Redesigning a nanobody against a bacterial VOC domain protein

The starting design was a nanobody modelled with its CDR2 and CDR3 loops, plus a little framework, against a bacterial VOC domain-containing protein. Every structure and effect on binding described here was computed, not measured.

Target: MAIVLDHTVLPARDHEGSARFFAEVMGLRYEGPDRHFAPVRVNSALTLDFIRSEQPIEGHHLAFRVDDAEFAGILRRLQAKSIPYGDDPRTPDNLKTSHPLAAQGLYFVDPNGHLFEVMTNP

Starting nanobody: EVQLQASGGGLVQPGGSLRLSCAASGIIVDDYNMSWYRQAPGKQREVVATINPFGIIQYQDSVEGRFTISRDMAKNTVYLQMNSLKPEDTAVYFCNARDLLFPGENYWGQGTQVTVSS

A model of the two together, with the target as the first chain:
């Protein structure tokens, strides 16, 4: 029996806005709130549930493995929206796409300070 | 050694203003999640304002529009400008620095008392 991560909760100052931001960058869909959550279906197994926070949020770090076509799409959308990205978690604004463990990789930061990482296969 | 020295508290009437300062040594404020926390008597410490290394600023809903966090790299200092103060803002205010990637690297300053009373 394999353990599968079914969902995880991310705090957000504006949970629906954060869900839209994430979905637009990643090439996913946000289809509206579900009670307290603004869910984004990442794949057939995983949902990210954004939830409203009245207090400042300490950013979380999530990393996603993507194929080359998905990476190119994410990069284009980041560029089109003038969203900073970079190849290092401490400088996610240097506009580079190298990665120590993948053929390509990038980091970007959402309005809450969450650090998202996207990487291809080695 | 890392030190955070908070100052600028005092007694002020409702509607008044104060500016808190957090002078840092041993770290560079632009590289850390810098936060102001407060703790009222009998309550848990709560985060009021934060500025992270990426320049993202966040405020607790109850202070948004009234408080402003900023930093001055030349003085290695973080500020909290507190306007339109209310009695419910009465608390001891603390400065905090936390590493973006290694949250065990976490530093606290001594508190500075803010009292809002007629």
């Amino acid at each position: 029996m394999a353990i599968v991560l079914d969902h995880t909760v991310l705090p957000a100052r504006d949970h629906e806005g954060s869900a839209r931001f994430f979905a637009e960058v990643m090439g996913l869909r946000y289809e509206g709130p579900d009670r307290h959550f603004a869910p984004v279906r990442v794949n057939s197994a995983l949902t990210l549930d954004f939830i409203r926070s009245e207090q400042p949020i300490e950013g979380h770090h999530l990393a996603f493995r993507v194929d080359d076509a998905e990476f190119a799409g994410i990069l284009r959308r980041l560029q089109a929206k003038s969203i900073p990205y970079g190849d290092d978690p401490r400088t996610p604004d240097n506009l580079k796409t190298s990665h120590p463990l993948a053929a390509q990789g990038l980091y970007f930061v959402d309005p809450n300070g969450h650090l998202f990482e996207v990487m291809t296969n080695p | 050694e890392v030190q955070l020295q908070a100052s600028g508290g005092g007694l002020v009437q409702p509607g008044g203003s104060l500016r808190l300062s957090c002078a840092a040594s041993g770290i560079i404020v632009d590289d850390y999640n810098m936060s102001w926390y407060r703790q009222a008597p009998g309550k848990q410490r709560e985060v009021v304002a934060t500025i992270n290394p990426f320049g993202i600023i966040q405020y607790q809903d109850s202070v948004e529009g009234r408080f402003t966090i900023s930093r001055d790299m030349a003085k290695n200092t973080v500020y909290l400008q507190m306007n339109s103060l209310k009695p419910e803002d009465t608390a001891v205010y603390f400065c905090n620095a936390r590493d973006l990637l290694f949250p065990g690297e976490n530093y606290w300053g001594q508190g500075t008392q803010v009292t809002v009373s007629s």

Residues are numbered sequentially along each chain, without an antibody scheme. In CDR2, Phe54 rested on target Pro92 and Val109, while Gln58 lay against target Arg13 and Pro56. Framework Asp61 formed salt bridges with target Arg13 and Arg52. In CDR3, Arg98 paired with target Glu58, Asp99 paired with target Arg90, and Leu101 covered target Pro89 and Arg90.

The first mutant combined Ile56Asn, Tyr59Pro, Leu101Tyr and Pro103Ala, and was predicted to weaken binding greatly. It could not be placed reliably, so its contacts are unknown. Proline may have disturbed the backbone hydrogen bond from binder Tyr59 to target Arg13.

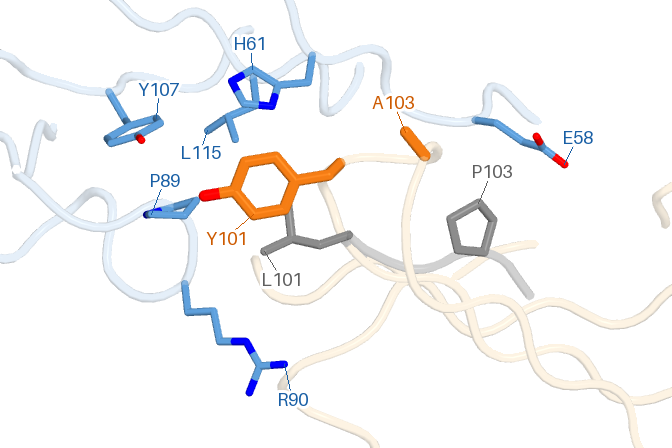
Leu101Tyr and Pro103Ala near target Glu58, Pro89 and Arg90, with old side chains gray, new ones orange and target residues blue. Dashes in these pictures mark polar contacts in a single prediction; a bond that most other predictions lack is treated as absent in the text.

Phe54Ile, Arg98Lys, Asp99Gln and Pro103Ser were predicted to destabilize the complex severely. No dependable model emerged, but neutral glutamine cannot replace the salt bridge from binder Asp99 to target Arg90, a plausible cost.

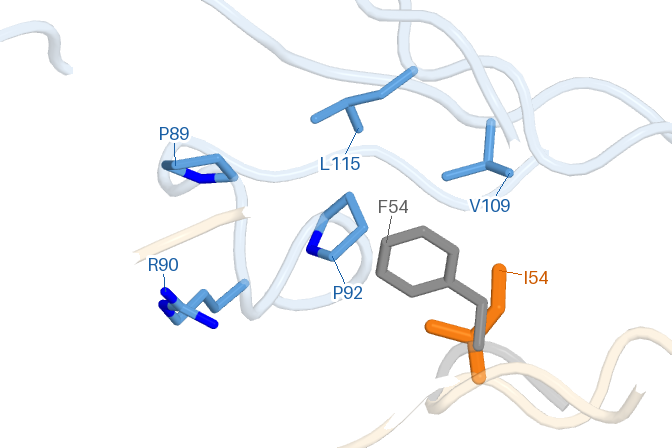
Phe54Ile, overlaid on the earlier pose, near target Pro92 and Val109.

A mutant with Phe54Trp, Ile56Tyr, Gln58His and Asp99Arg was expected to be a much weaker binder. Its placement was uncertain. Arginine at binder position 99 would face target Arg90, probably turning attraction into repulsion.

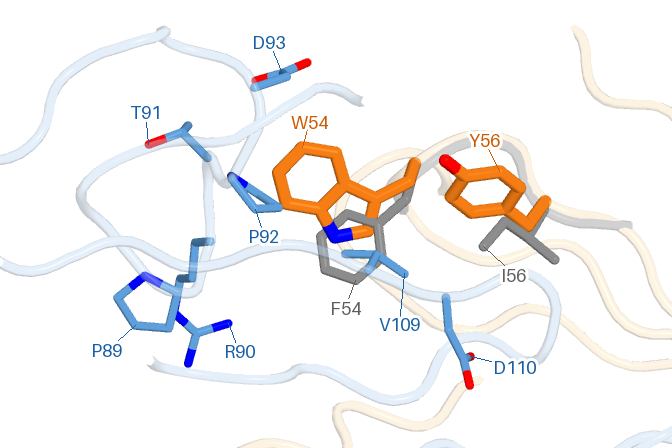
Phe54Trp and Ile56Tyr, overlaid on the earlier pose, near target Pro92, Val109 and Asp110.

Phe54Pro with Tyr59Glu was inferior by the score, and its binding mode was unresolved. Proline may be too short to cover target Pro92 and Val109 as the phenylalanine had.

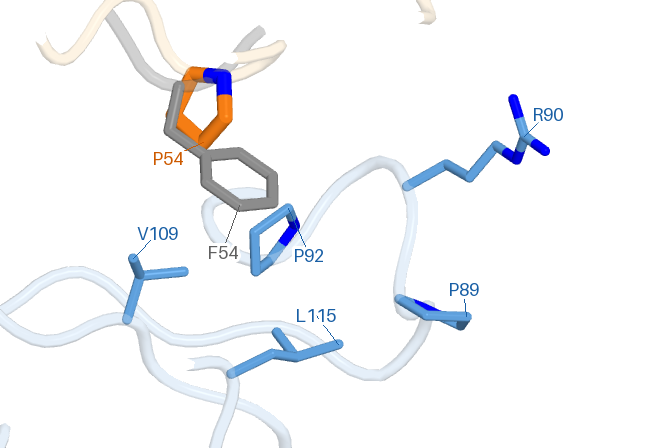
Phe54Pro beside target Pro92 and Val109.

Asn52Tyr, Tyr59Gln, Arg98Leu and Leu101Gln were together predicted to be very harmful. Without a trustworthy structure the cause is unclear, though leucine gives up the charge that paired binder Arg98 with target Glu58.

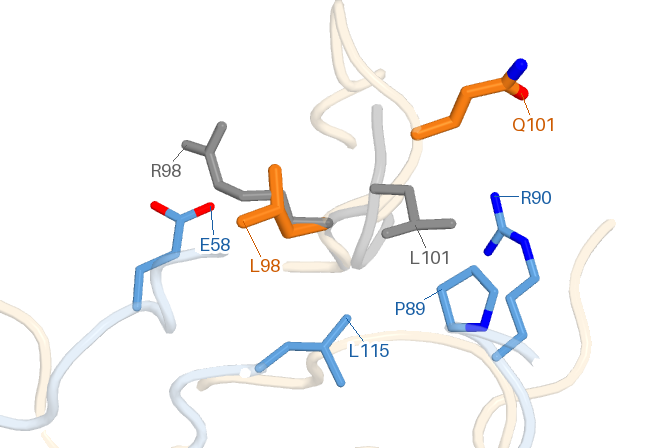
Leu101Gln and Arg98Leu, overlaid on the earlier pose, near target Glu58, Pro89 and Arg90.

Thr50Arg, Asn52Leu, Ile56Asn and Phe102Asp were predicted to weaken binding, and gave no convincing arrangement. Binder Thr50 had sat against target Pro56, where a long arginine may fit poorly. The other replaced residues had only grazed the target.

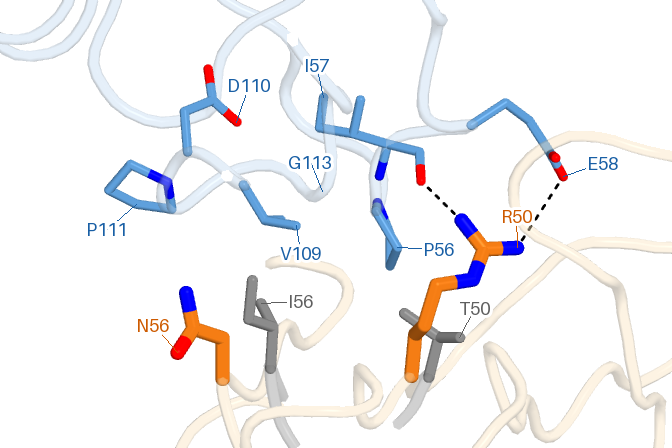
Thr50Arg and Ile56Asn near target Pro56, Asp110 and Pro111.

The combination of Gln58Val, Leu100Phe, Phe102Ser and Pro103Val was far inferior by the score. The model was unreliable, but valine's side chain cannot make the hydrogen bonds that binder Gln58 had made to the backbone of target Ile57 and Asn112.

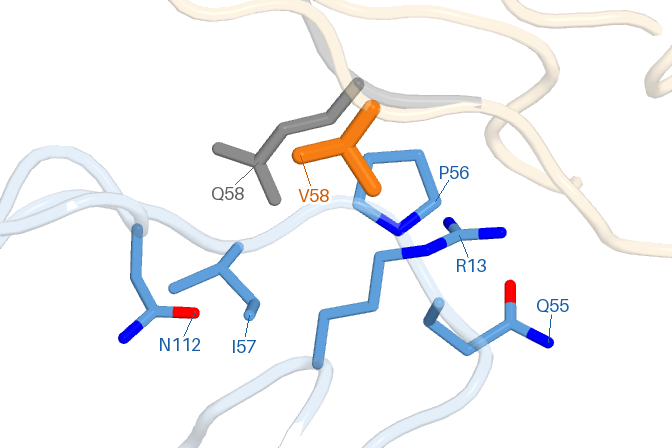
Gln58Val near target Arg13, Ile57 and Asn112.

Asp31Glu and Asn33Glu, both in CDR1, were predicted to strengthen binding. Neither original residue had held a steady contact. Now binder Glu31 brushed target Arg90, while binder Glu33 lay against target Glu58 and hydrogen-bonded to the backbone of target Gly59, suggesting that longer reach helped. Binder Arg98 also gained a bond to that backbone, and binder Leu101 reached target His61, though binder Thr50 left target Pro56. This became the best design so far, the base for further changes.

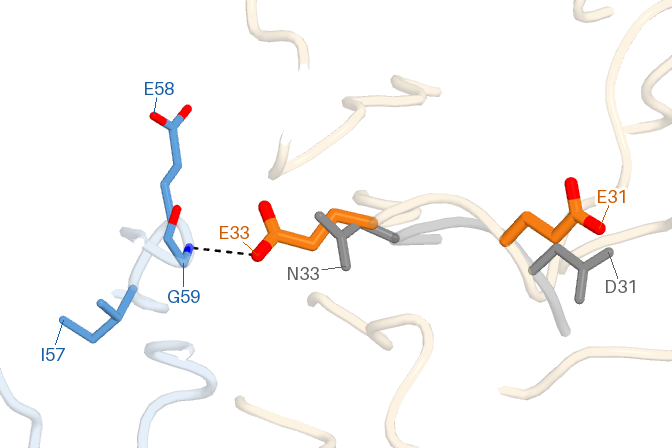
Asn33Glu and Asp31Glu, with target Ile57, Glu58 and Gly59.

Ile56His with Leu101Ala was predicted to destabilize the complex considerably. Binder Ile56 had leaned on target Pro111, whereas histidine only skimmed target Asp110. The alanine kept target Pro89 and gained a backbone hydrogen bond to target His61, but no longer nestled against His61 or Arg90. Binder Glu33 also slipped off target Glu58. New contacts from binder Leu100 and Pro103 to target His61 apparently could not repay the lost packing.

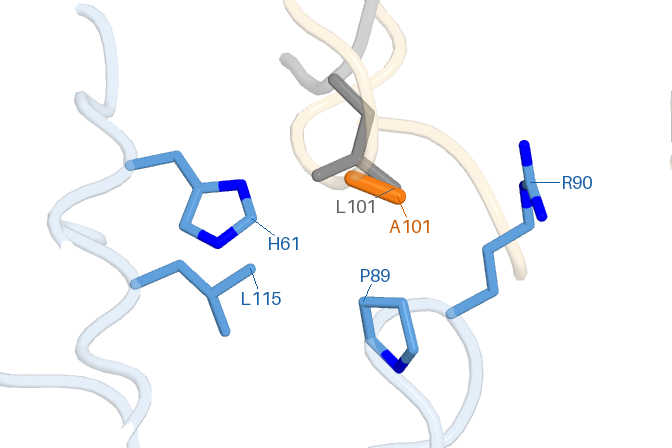
Leu101Ala among target His61, Pro89 and Arg90.

Arg98His plus Asp99Trp was expected to be a far weaker binder. No credible complex was found. The pair removed the charges facing target Glu58 and Arg90, probably sacrificing both salt bridges.

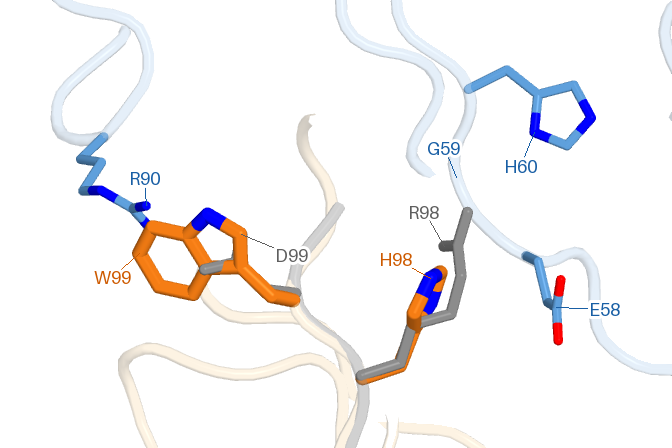
Arg98His and Asp99Trp, overlaid on the earlier pose, near target Glu58 and Arg90.

Glu33Ala, Ile56Phe, Gln58Lys and Leu100Phe were predicted to be highly harmful, and left the orientation in doubt. Alanine cannot hydrogen-bond through its side chain to target Gly59, and phenylalanine might crowd target Gly59, His60 and Leu115, where binder Leu100 had settled.

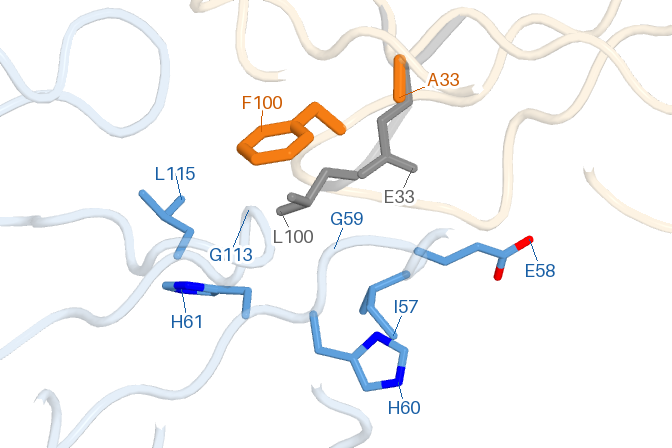
Leu100Phe and Glu33Ala, overlaid on the earlier pose, near target Gly59, His60 and Leu115.

Pro53Leu, Gln58Asp, Tyr59Ile and Leu101Val were predicted to stabilize the complex. Binder Asp58 formed a salt bridge with target Arg13, keeping the glutamine's hydrogen bond to target Ile57 but not the one to Asn112. Binder Ile59 retained the backbone bond to target Arg13, which evidently did not need tyrosine. Binder Leu53 reached target Arg90, unlike the proline, and binder Val101 stayed on target Pro89 and Arg90 while trading packing against His61 for a backbone hydrogen bond.

Elsewhere, binder Glu31 gained a backbone bond to target Arg90 and binder Gln60 met target Pro56, while binder Leu100 lost target Leu115. The new charge pair may have helped, but no change was tested alone. All four were carried forward.

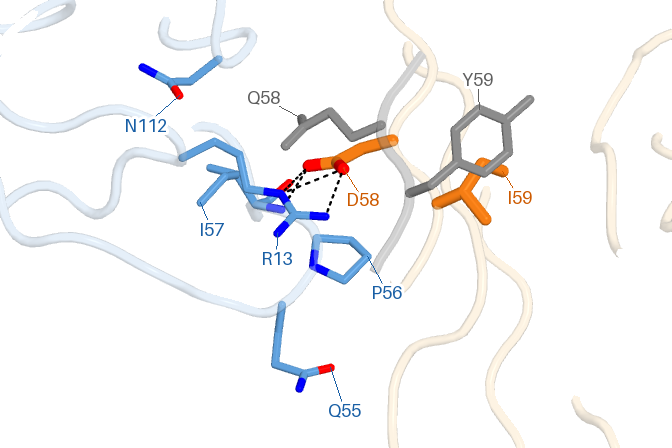
Gln58Asp and Tyr59Ile near target Arg13, Pro56 and Ile57.

Against this new best, Glu33Tyr, Asp58Ser, Arg98Lys and Leu100Ile were predicted to weaken binding sharply. The mutant had no well-defined position. Serine forfeits the salt bridge to target Arg13, and lysine may not match arginine's simultaneous hold on target Glu58 and Gly59.

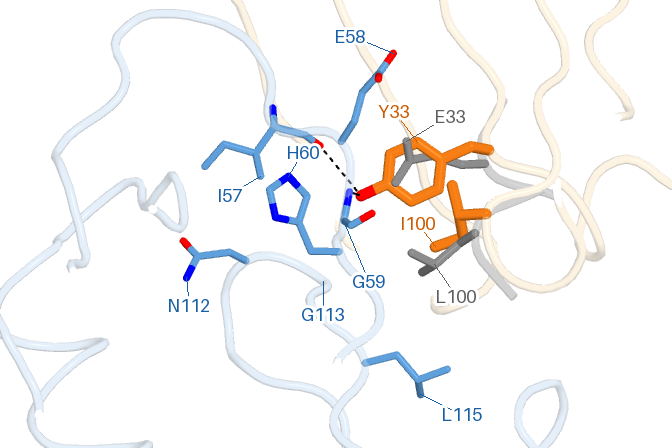
Glu33Tyr and Leu100Ile near target Glu58, Gly59 and His60.

Asn52Lys, Leu53Ala, Ile56Leu and Leu100Asn were much inferior by the score. The fit was too uncertain to read, but alanine and asparagine offer less nonpolar surface than the leucines that had met target Arg90, Gly59 and His60.

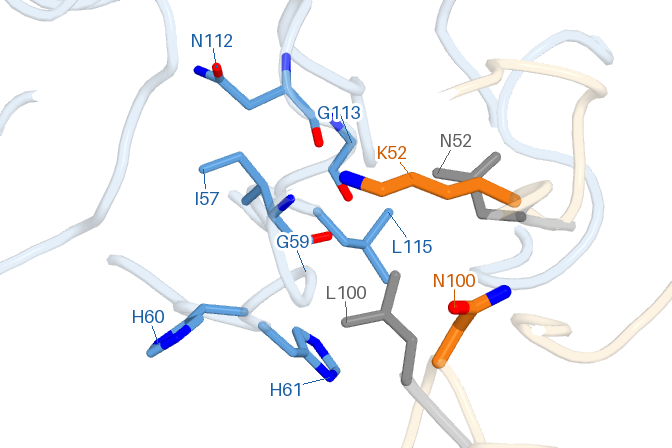
Leu100Asn and Asn52Lys, overlaid on the earlier pose, near target Gly59, His60 and Gly113.

Glu33Asn with Asp58Asn was predicted to destabilize the complex markedly, with no reliable structure. The first change restored a residue that had not steadily reached target Gly59, and the second removed the charge facing target Arg13. Either could be responsible.

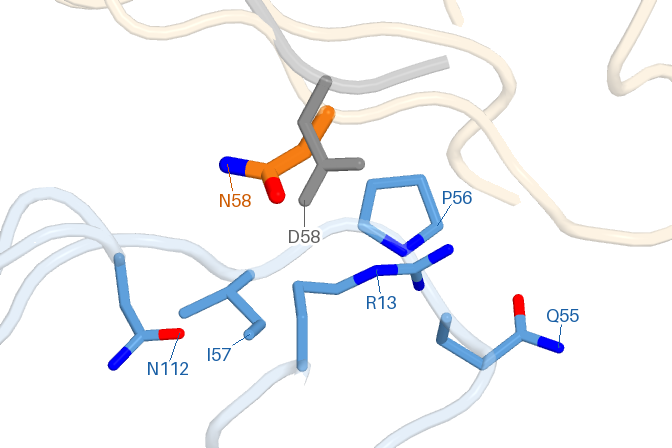
Asp58Asn beside target Arg13, Pro56 and Ile57.

Asp30Ser, Phe54Ile, Leu100Ile and Pro103Gly were predicted to be helpful. Binder Ile54 kept target Pro92 and Val109, exchanging Leu115 for Asp93, while binder Ile100 added target Leu115 to Gly59 and His60. Binder Ser30 came within light contact of target Arg90, and position 103 still made no steady contact. Binder Asn52, Leu53 and Phe102 settled against target Gly113, Pro92 and Arg90 respectively, although hydrogen bonds from binder Tyr37 to target Glu58 and binder Asp58 to target Ile57 disappeared.

Closer packing may explain the gain. Both isoleucines had appeared in losing mutants, so those losses may have come from their companion changes. This became the best design so far.

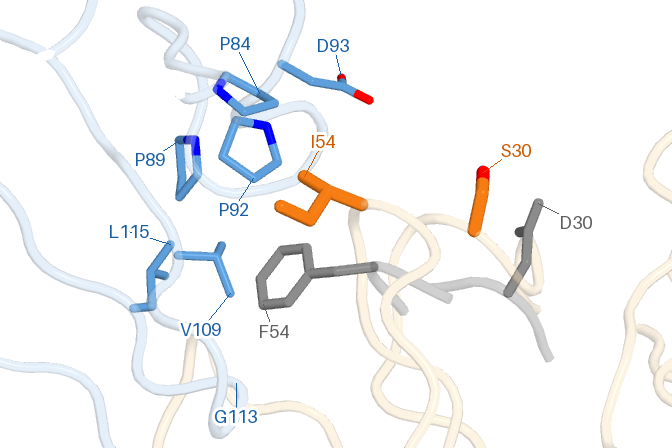
Phe54Ile and Asp30Ser, with target Pro92, Asp93 and Val109.

Ser30Leu, Tyr32His, Ile54Met and Phe102Tyr were predicted to weaken binding substantially. They altered residues facing target Arg90 and the Pro92 patch, but the model was too doubtful to explain why these mostly mild changes cost so much.

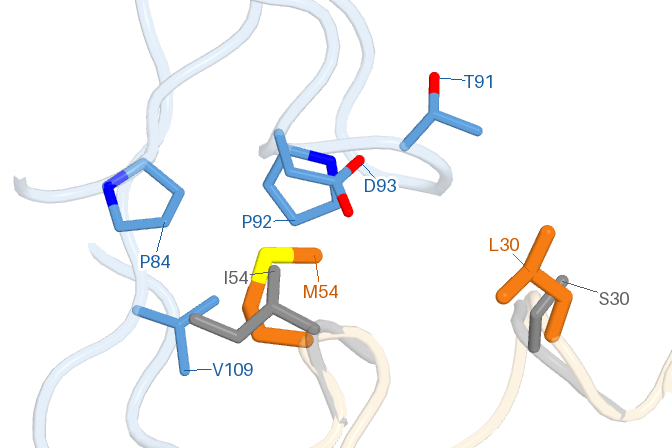
Ile54Met and Ser30Leu, overlaid on the earlier pose, near target Pro92, Asp93 and Val109.

A mutant carrying Glu33Asp, Ile54Thr, Asp99Ile and Val101Leu was expected to be a much weaker binder, and could not be positioned with confidence. The shorter aspartate may miss target Gly59, and isoleucine cannot form a salt bridge with target Arg90.

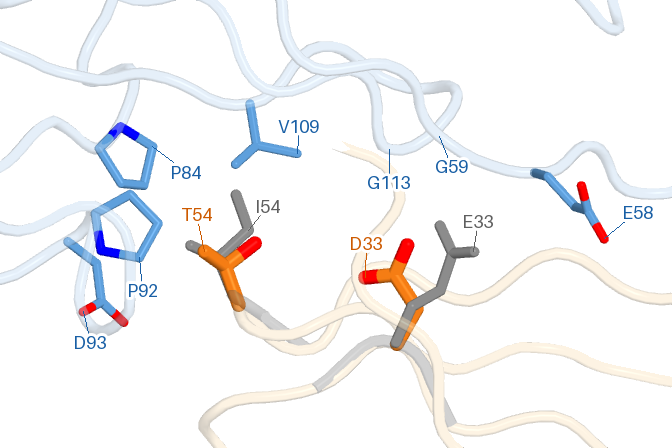
Ile54Thr and Glu33Asp, overlaid on the earlier pose, near target Gly59, Pro92 and Val109.

Glu33His, Asn52Asp, Leu53Phe and Ile56Met were far inferior by the score, with the geometry unsettled. Histidine may not reproduce the bond to target Gly59, and phenylalanine could be too bulky beside target Pro92.

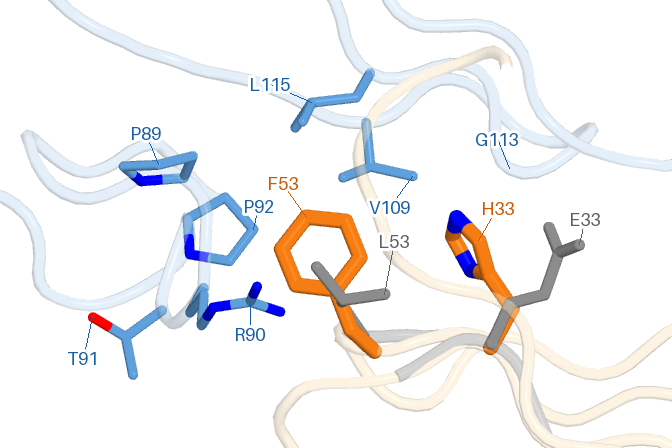
Leu53Phe and Glu33His, overlaid on the earlier pose, near target Arg90, Pro92 and Gly113.

The best design overall therefore carried Asp30Ser, Asp31Glu, Asn33Glu, Pro53Leu, Phe54Ile, Gln58Asp, Tyr59Ile, Leu100Ile, Leu101Val and Pro103Gly. It was predicted to bind much more strongly than the start, with moderate confidence in the modelled interface.

Final nanobody: EVQLQASGGGLVQPGGSLRLSCAASGIIVSEYEMSWYRQAPGKQREVVATINLIGIIDIQDSVEGRFTISRDMAKNTVYLQMNSLKPEDTAVYFCNARDIVFGGENYWGQGTQVTVSS

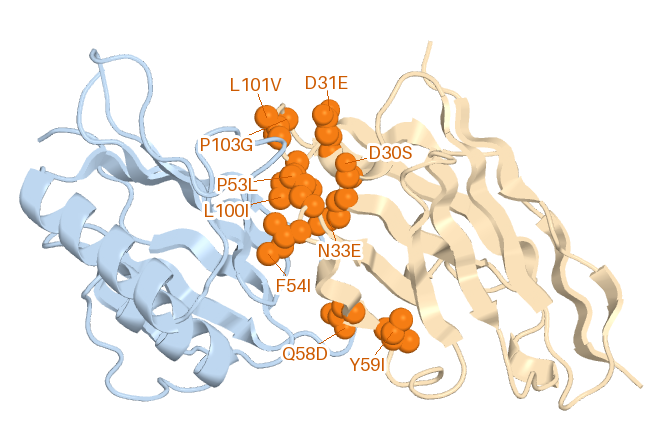
The final complex, with the target pale blue, the binder pale orange and side chains that differ from the start as orange spheres.

For this target, the predictions favor matched charges: binder Asp58 and Asp61 facing target Arg13, binder Arg98 facing target Glu58, and binder Asp99 facing target Arg90. They also favor glutamate at binder position 33, reaching the backbone of target Gly59. Between these anchors they prefer aliphatic side chains, with binder Leu53 and Ile54 around target Pro92, binder Ile100 against target His60 and Leu115, and binder Val101 on target Pro89 and Arg90.

They argue against removing or reversing those charges, shortening binder Glu33, or putting alanine or polar residues at the nonpolar contacts. Every mutant that introduced an aromatic residue also lost ground. Since changes always came in groups, these preferences remain inferences about the individual positions.